Mutations in a nanobody against a DUF6538 domain protein

The target was a DUF6538 domain-containing protein from Pseudomonadota.

Target sequence: MPKYLCREGSRFLFRRRVPDLLQDRLGCREIYRSLKTTVPKVARQRAAALFLASERVFAMAEVTELTDDDIRAAARHWLAQERWQET

Starting nanobody, numbered sequentially along the chain: DVQLVESGGGLVQPGGSLRLSCAYSGSTSGLEEVDWYRQAPGKERELVAGIKIGKGGAADSTNYADSVKGRFTISRDSAKNTVYLQMNSLKPEDTAVYYCNADILRGLIERGYWGQGTQVTVSS

Backbone model:
Amino acid sequence: MPKYLCREGSRFLFRRRVPDLLQDRLGCREIYRSLKTTVPKVARQRAAALFLASERVFAMAEVTELTDDDIRAAARHWLAQERWQET
Amino acid sequence: DVQLVESGGGLVQPGGSLRLSCAYSGSTSGLEEVDWYRQAPGKERELVAGIKIGKGGAADSTNYADSVKGRFTISRDSAKNTVYLQMNSLKPEDTAVYYCNADILRGLIERGYWGQGTQVTVSS
Repeated sequence: MPKYLCREGSRFLFRRRVPDLLQDRLGCREIYRSLKTTVPKVARQRAAALFLASERVFAMAEVTELTDDDIRAAARHWLAQERWQET
Repeated sequence: DVQLVESGGGLVQPGGSLRLSCAYSGSTSGLEEVDWYRQAPGKERELVAGIKIGKGGAADSTNYADSVKGRFTISRDSAKNTVYLQMNSLKPEDTAVYYCNADILRGLIERGYWGQGTQVTVSS
């Protein structure tokens, strides 16, 4: 399992530490989100998508011209996903 | 801290109906979604239905597992801080302990809170 994919009881979770230098800008030490599935294949797919989104968030947070509010709003947008797509 | 209390479980015959309630209280700012899970004996807990809280006046959105779609309906009464699961056309395979789970998002950290569960038994 990828390091960012965790299981707690019946739930799969995405967990990734925020790099130390970005924690003040993002206002948190980690990203921690439920993947809203009990199916391992779906969990791996959603976790990989969130990993890529978190890479974009970290790259954006390194730009000094953006405000913390803009960075945090963009982070919420890029990490938002419809997680309830099991049919 | 968020507290969740499920109620409305019981014994019902196949084809019957029950309505479960999940009352949530405490620090509920940032509430994103309330879900119903169920766990039958010897099985893993499975996601049954969820209601995502609408933001900025948007309507709530709902999702269902295929096994319950068309039979179960999730709804929310925001004035009562309660989410309901209306279960119709119940089958023996719906027998389980039903749990509600609330997701609170603060910053980039989502915390999940569980109730203690309510038993539903569908049997002749």

All structures and outcomes here were computed, and no binding was measured.

The first mutant combined G50Y in CDR2 with N101Y and E110F in CDR3. Gly50 had grazed target Trp84, and Asn101 had hydrogen-bonded to target Arg11. Glu110 had paired backbones with target Tyr32, hydrogen-bonded to the Ser34 backbone and formed salt bridges with Arg33 and Arg83. In the starting design, these mutations seemed unfavorable to predicted binding. No reliable complex emerged. Losing the acid beside those arginines was a plausible cause, though any of the new rings might have crowded the interface.

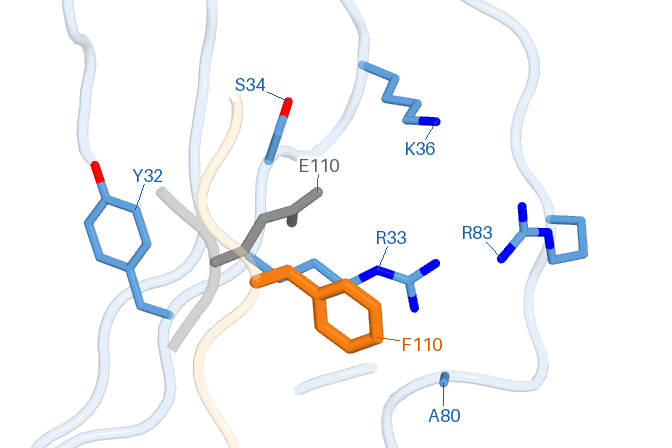
E110F near target Tyr32, Arg33 and Arg83, with the old side chain gray, the new one orange and target residues blue. Throughout, dashed lines are the polar contacts of just the one model drawn; some don't hold up in repeat predictions, and the text doesn't count them.

E33S changed a CDR1 glutamate that had hydrogen-bonded to target Trp84. Once it was introduced, the nanobody became a tighter binder in the model, and this mutant became the parent. Ser33 hydrogen-bonded to target Lys36, while framework Tyr37 gained packing and a hydrogen bond with target Arg11. The shorter side chain probably let this face settle more closely while keeping a polar group there.

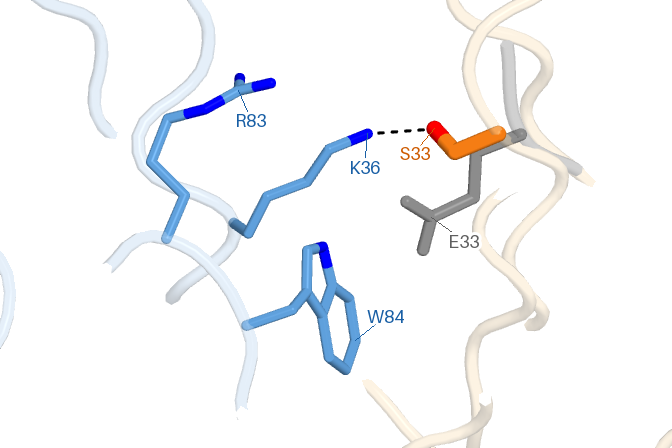
E33S with target Lys36, Arg83 and Trp84.

L108F and I109P came next, in CDR3. Leu108 had sat among target Cys28, Ile31, Ala75, Arg76 and Leu79, its backbone bonded to that of Tyr32. Ile109 had rested on target Glu30 and Tyr32. The pair made predicted binding much weaker, leaving no dependable pose. Phenylalanine may have overfilled the pocket, or proline, which lacks an amide hydrogen, may have distorted the backbone pairing.

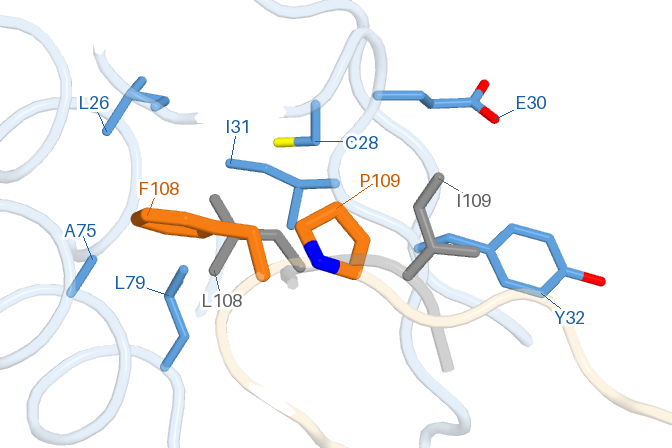
L108F and I109P with target Cys28, Ile31, Tyr32 and Leu79.

Another mutant carried K52R in CDR2 with D103E and G107R in CDR3. Lys52 and Gly107 had only brushed target Ala80 and Arg76, respectively, whereas Asp103 had formed salt bridges with target Arg11 and Lys36. Applied to the parent, the set strongly disfavored modelled binding, and the nanobody could not be placed with confidence. A longer acid might have missed its partners, or Arg107 might have been repelled by target Arg76.

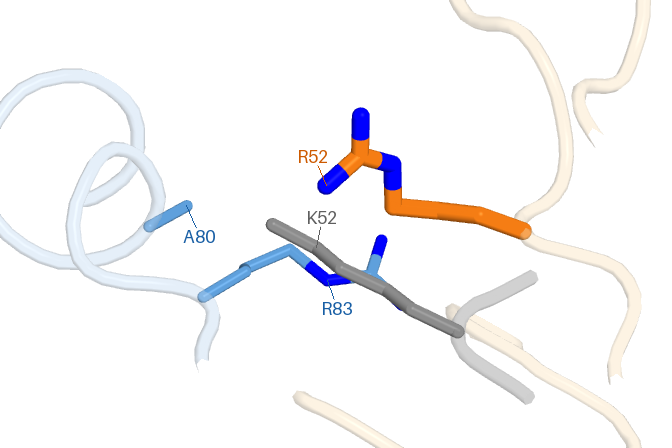
K52R beside target Ala80 and Arg83.

D35N and E110D altered two acids. Asp35 in CDR1 had formed a salt bridge with target Lys36, and Glu110 had bridged to target Arg33 and Arg83. Together they appeared unfavorable to computed binding. The pose shifted, and Asn35 met target Glu86 instead. Asp110 kept the backbone bonds but traded its arginine partners for target Lys36. Despite gains elsewhere, the nanobody lost the Ser33 and Tyr37 hydrogen bonds and the bridge from its Glu44 to target Arg7. Both the charge at 35 and the reach at 110 may have mattered.

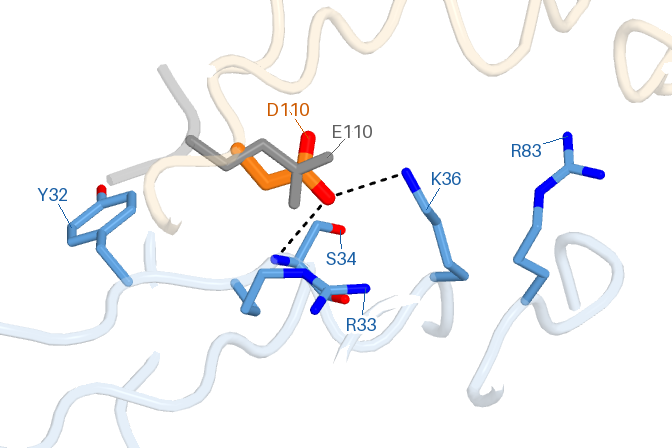
E110D with target Arg33, Lys36 and Arg83.

E32D was paired with L108A. Glu32 in CDR1 had lain at the fringe of target Arg33 and Arg83, while Leu108 had filled the pocket between the target's strand and helix. With these in place, the nanobody was predicted to be a far weaker binder. No convincing complex formed. Alanine would leave much of that hydrophobic pocket empty, making it the likelier cause.

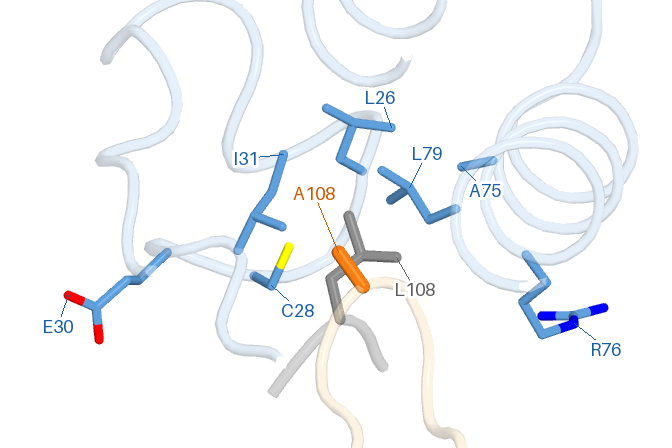
L108A among target Cys28, Ile31, Ala75, Arg76 and Leu79.

D103R, tested alone, replaced the aspartate that bridged target Arg11 and Lys36. It made modelled binding much weaker, and the pose became unreliable. The reversal put a long cation where two positive side chains had shared an acid, so repulsion and lost salt bridges were the natural explanation.

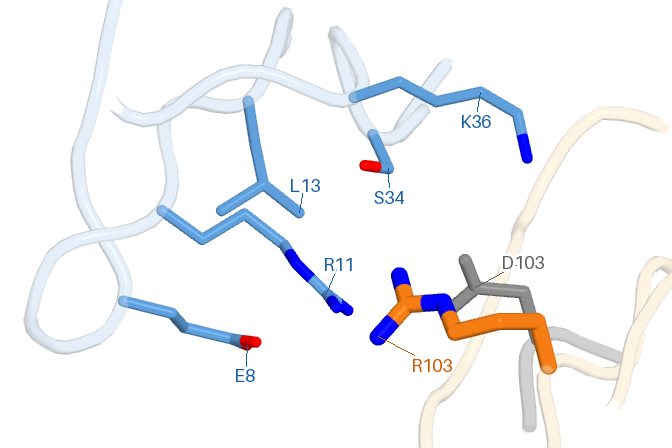
D103R near target Arg11, Ser34 and Lys36.

G50S, D103W and L105W followed. Gly50 had skimmed target Trp84, Asp103 had held target Arg11 and Lys36, and Leu105 in CDR3 had leaned on target Arg33 and Arg76. In the parent, the combination strongly disfavored predicted binding. In a shifted pose, Trp103 lay against target Ser34 and Lys36, Trp105 extended its packing to target Leu79 and Ala80, and Ser50 had no lasting contact. The nanobody's Ser33, Asp35 and Tyr37 all lost polar bonds. Extra aromatic packing apparently could not replace that network.

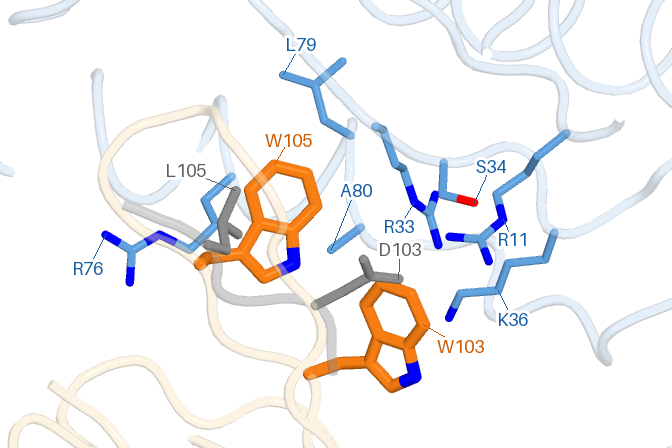
L105W and D103W with target Arg11, Arg33, Lys36, Arg76 and Leu79.

The single mutation E110Y replaced the glutamate that paired with the target strand and bridged Arg33 and Arg83. It appeared highly unfavorable to predicted binding. The model found no trustworthy pose. Tyrosine could in principle make the same backbone bonds, which suggested that the side chain itself mattered, through lost charge, added bulk or both.

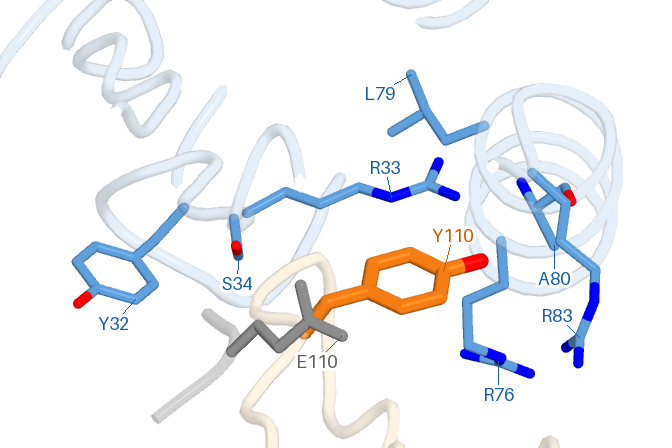
E110Y with target Tyr32, Arg33, Ser34 and Arg83.

G50A was combined with R111K. Gly50 had made only glancing contact with target Trp84, and Arg111 in CDR3 had no stable partner on the target. Once both were introduced, the nanobody became a much tighter binder by prediction, and this mutant was the new parent. Ala50 packed against target Trp84, and framework Leu47 gained packing on target Lys36 and a backbone hydrogen bond to Thr38. Lys111 remained out of contact. A methyl group filling a small gap beside the indole was the simplest reading, although a contribution from R111K could not be excluded.

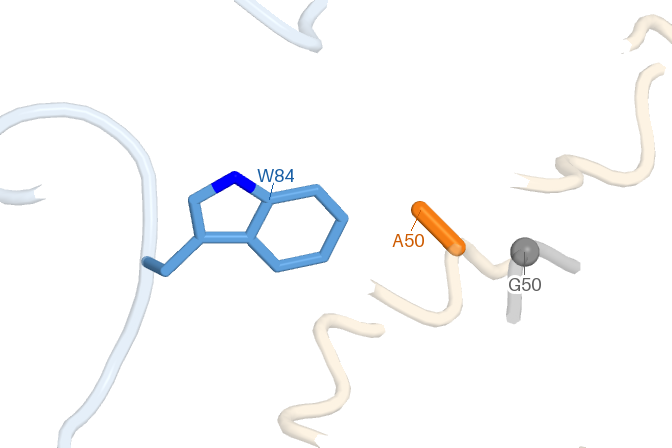
G50A beside target Trp84.

L108G and G112V were both in CDR3. Leu108 had occupied the pocket lined by target Ile31 and Leu79, and Gly112 had just reached target Arg11. The mutations made computed binding far weaker, with no well-defined complex. Glycine would empty the pocket and loosen the paired backbone, while a branched residue at 112 might have strained the loop.

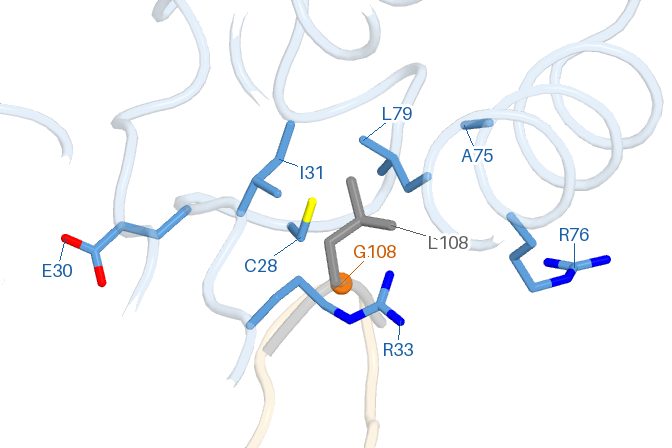
L108G among target Cys28, Ile31, Ala75, Arg76 and Leu79.

I51Y and A59K in CDR2 accompanied G107E. Ile51 had brushed target Trp84, Ala59 had no regular contact, and Gly107 had grazed target Arg76. Applied to the parent, they heavily disfavored modelled binding. Neither Tyr51 nor Lys59 engaged the target, and Glu107 only skirted it around Cys28, Arg72 and Arg76. The nanobody's Glu32 gained salt bridges to target Arg33 and Arg83, but Leu47 lost its hold on target Lys36 and Thr38. These contacts did not explain so large a drop.

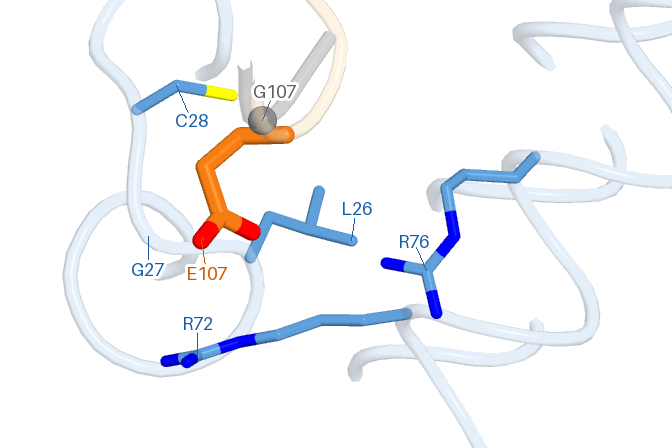
G107E near target Gly27, Cys28, Arg72 and Arg76.

The next mutant held A59F, G107L and I109N. Ala59 had been clear of the target, Gly107 had been at the edge of target Arg76, and Ile109 had covered target Glu30 and Tyr32. The set seemed very unfavorable to predicted binding. Phe59 found no partner, Leu107 packed against target Gly27 and Arg72, and Asn109 hydrogen-bonded to the backbone of target Glu30 and Tyr32. Leu108 made new contacts but lost its backbone pairing with target Tyr32, and Glu110 lost its bridge to target Arg33. The new interactions may have pulled CDR3 out of alignment with the strand.

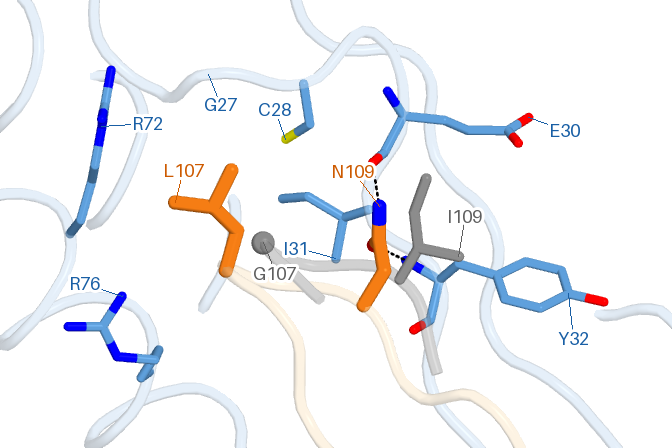
I109N and G107L with target Gly27, Glu30, Tyr32 and Arg72.

S33F, A50S and E110V were tried together. Ser33 had hydrogen-bonded to target Lys36 and, like Ala50, packed against Trp84, while Glu110 had bridged target Arg33 and Arg83. With these mutations, the nanobody was expected to be a much weaker binder. Its placement was uncertain. Losing the acid at 110 may have been enough, though bulk at 33 and polarity at 50 could also have disturbed the fit around target Trp84.

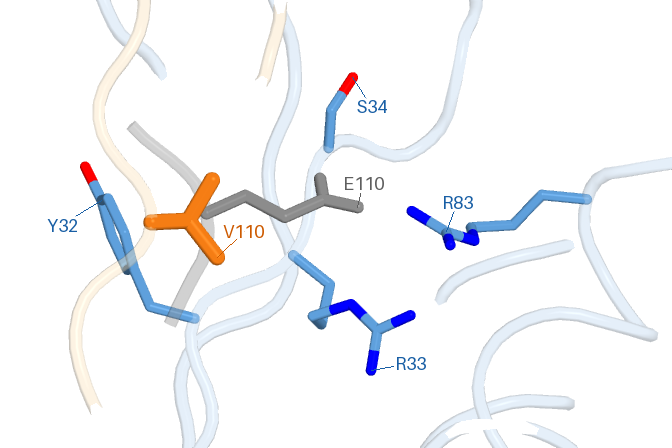
E110V, overlaid on the parent's pose, with target Tyr32, Arg33 and Arg83.

D35Y, D103R and L105E made up another mutant. Both aspartates had bridged to target Lys36, Asp103 also to Arg11, and Leu105 had lain across target Arg33 and Arg76. The mutations made predicted binding far weaker and gave no credible pose. D103R had done this alone, so little could be learned about the other two, except that they did not rescue it.

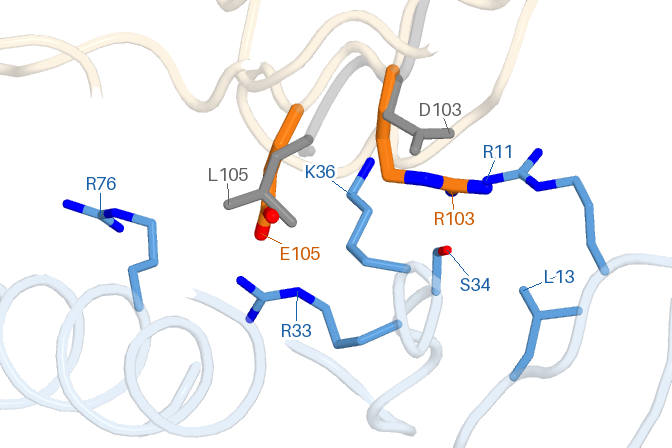
D103R and L105E, overlaid on the parent's pose, with target Arg11, Arg33, Lys36 and Arg76.

K52R and A58Y in CDR2 were combined with I109V. In this parent, Lys52 had packed against target Trp84, Ala58 had no persistent contact, and Ile109 had rested on target Glu30 and Tyr32. Added to the parent, the set favored predicted binding and was kept. Arg52 spanned target Ala80 and Trp84, Val109 preserved the packing of isoleucine, and Tyr58 stayed clear. The nanobody's Glu32 gained a salt bridge to target Arg33, and Asp35 added packing on target Lys36. Arginine's broader contact may have helped, but no mutation was isolated. The earlier setback involving K52R now looked more likely to have come from D103E or G107R.

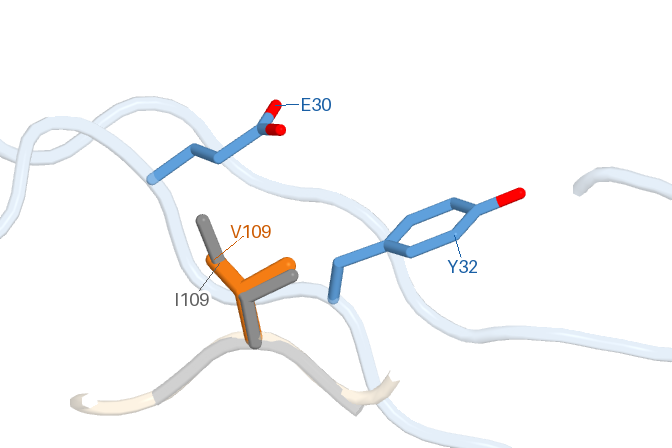
I109V with target Glu30 and Tyr32.

That mutant was the best overall, carrying E33S, G50A, K52R, A58Y, I109V and R111K. Its interface was modelled with confidence, and its predicted binding was far better than at the start.

Final sequence: DVQLVESGGGLVQPGGSLRLSCAYSGSTSGLESVDWYRQAPGKERELVAAIRIGKGGYADSTNYADSVKGRFTISRDSAKNTVYLQMNSLKPEDTAVYYCNADILRGLVEKGYWGQGTQVTVSS

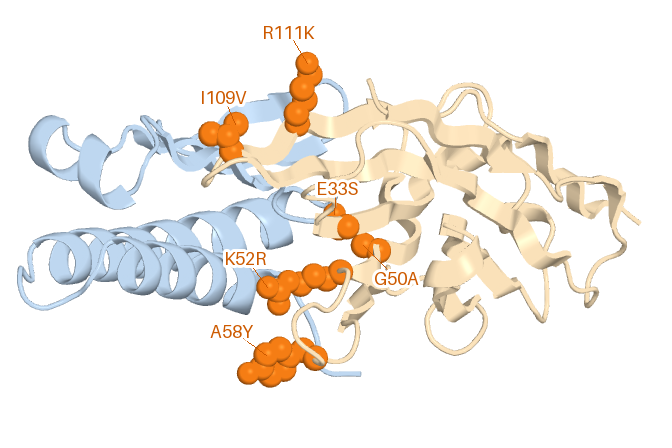
The final complex, with the target pale blue, the nanobody pale orange and mutated side chains as orange spheres.

The predictions favored a binder that met this positively charged surface with well-placed acids: Asp103 for target Arg11 and Lys36, Glu110 for target Arg33 and Arg83, and probably Asp35 for target Lys36. Positions 103 and 110 had the clearest evidence, from single mutations. The models also favored CDR3 backbone pairing with target Tyr32, with leucine at 108 in the adjoining pocket and a branched hydrophobic residue, valine or isoleucine, at 109. Around target Trp84 and Lys36, they favored small side chains, Ser33 and Ala50, with Arg52 alongside and framework Tyr37 and Leu47 in support.

The changes to avoid, by these predictions, were removing or reversing those acids and, on the evidence of combined mutants only, changing their length, resizing Leu108, enlarging Gly107 or putting proline or asparagine at 109. New contacts did not pay when they came at the cost of the salt bridge network or the strand pairing.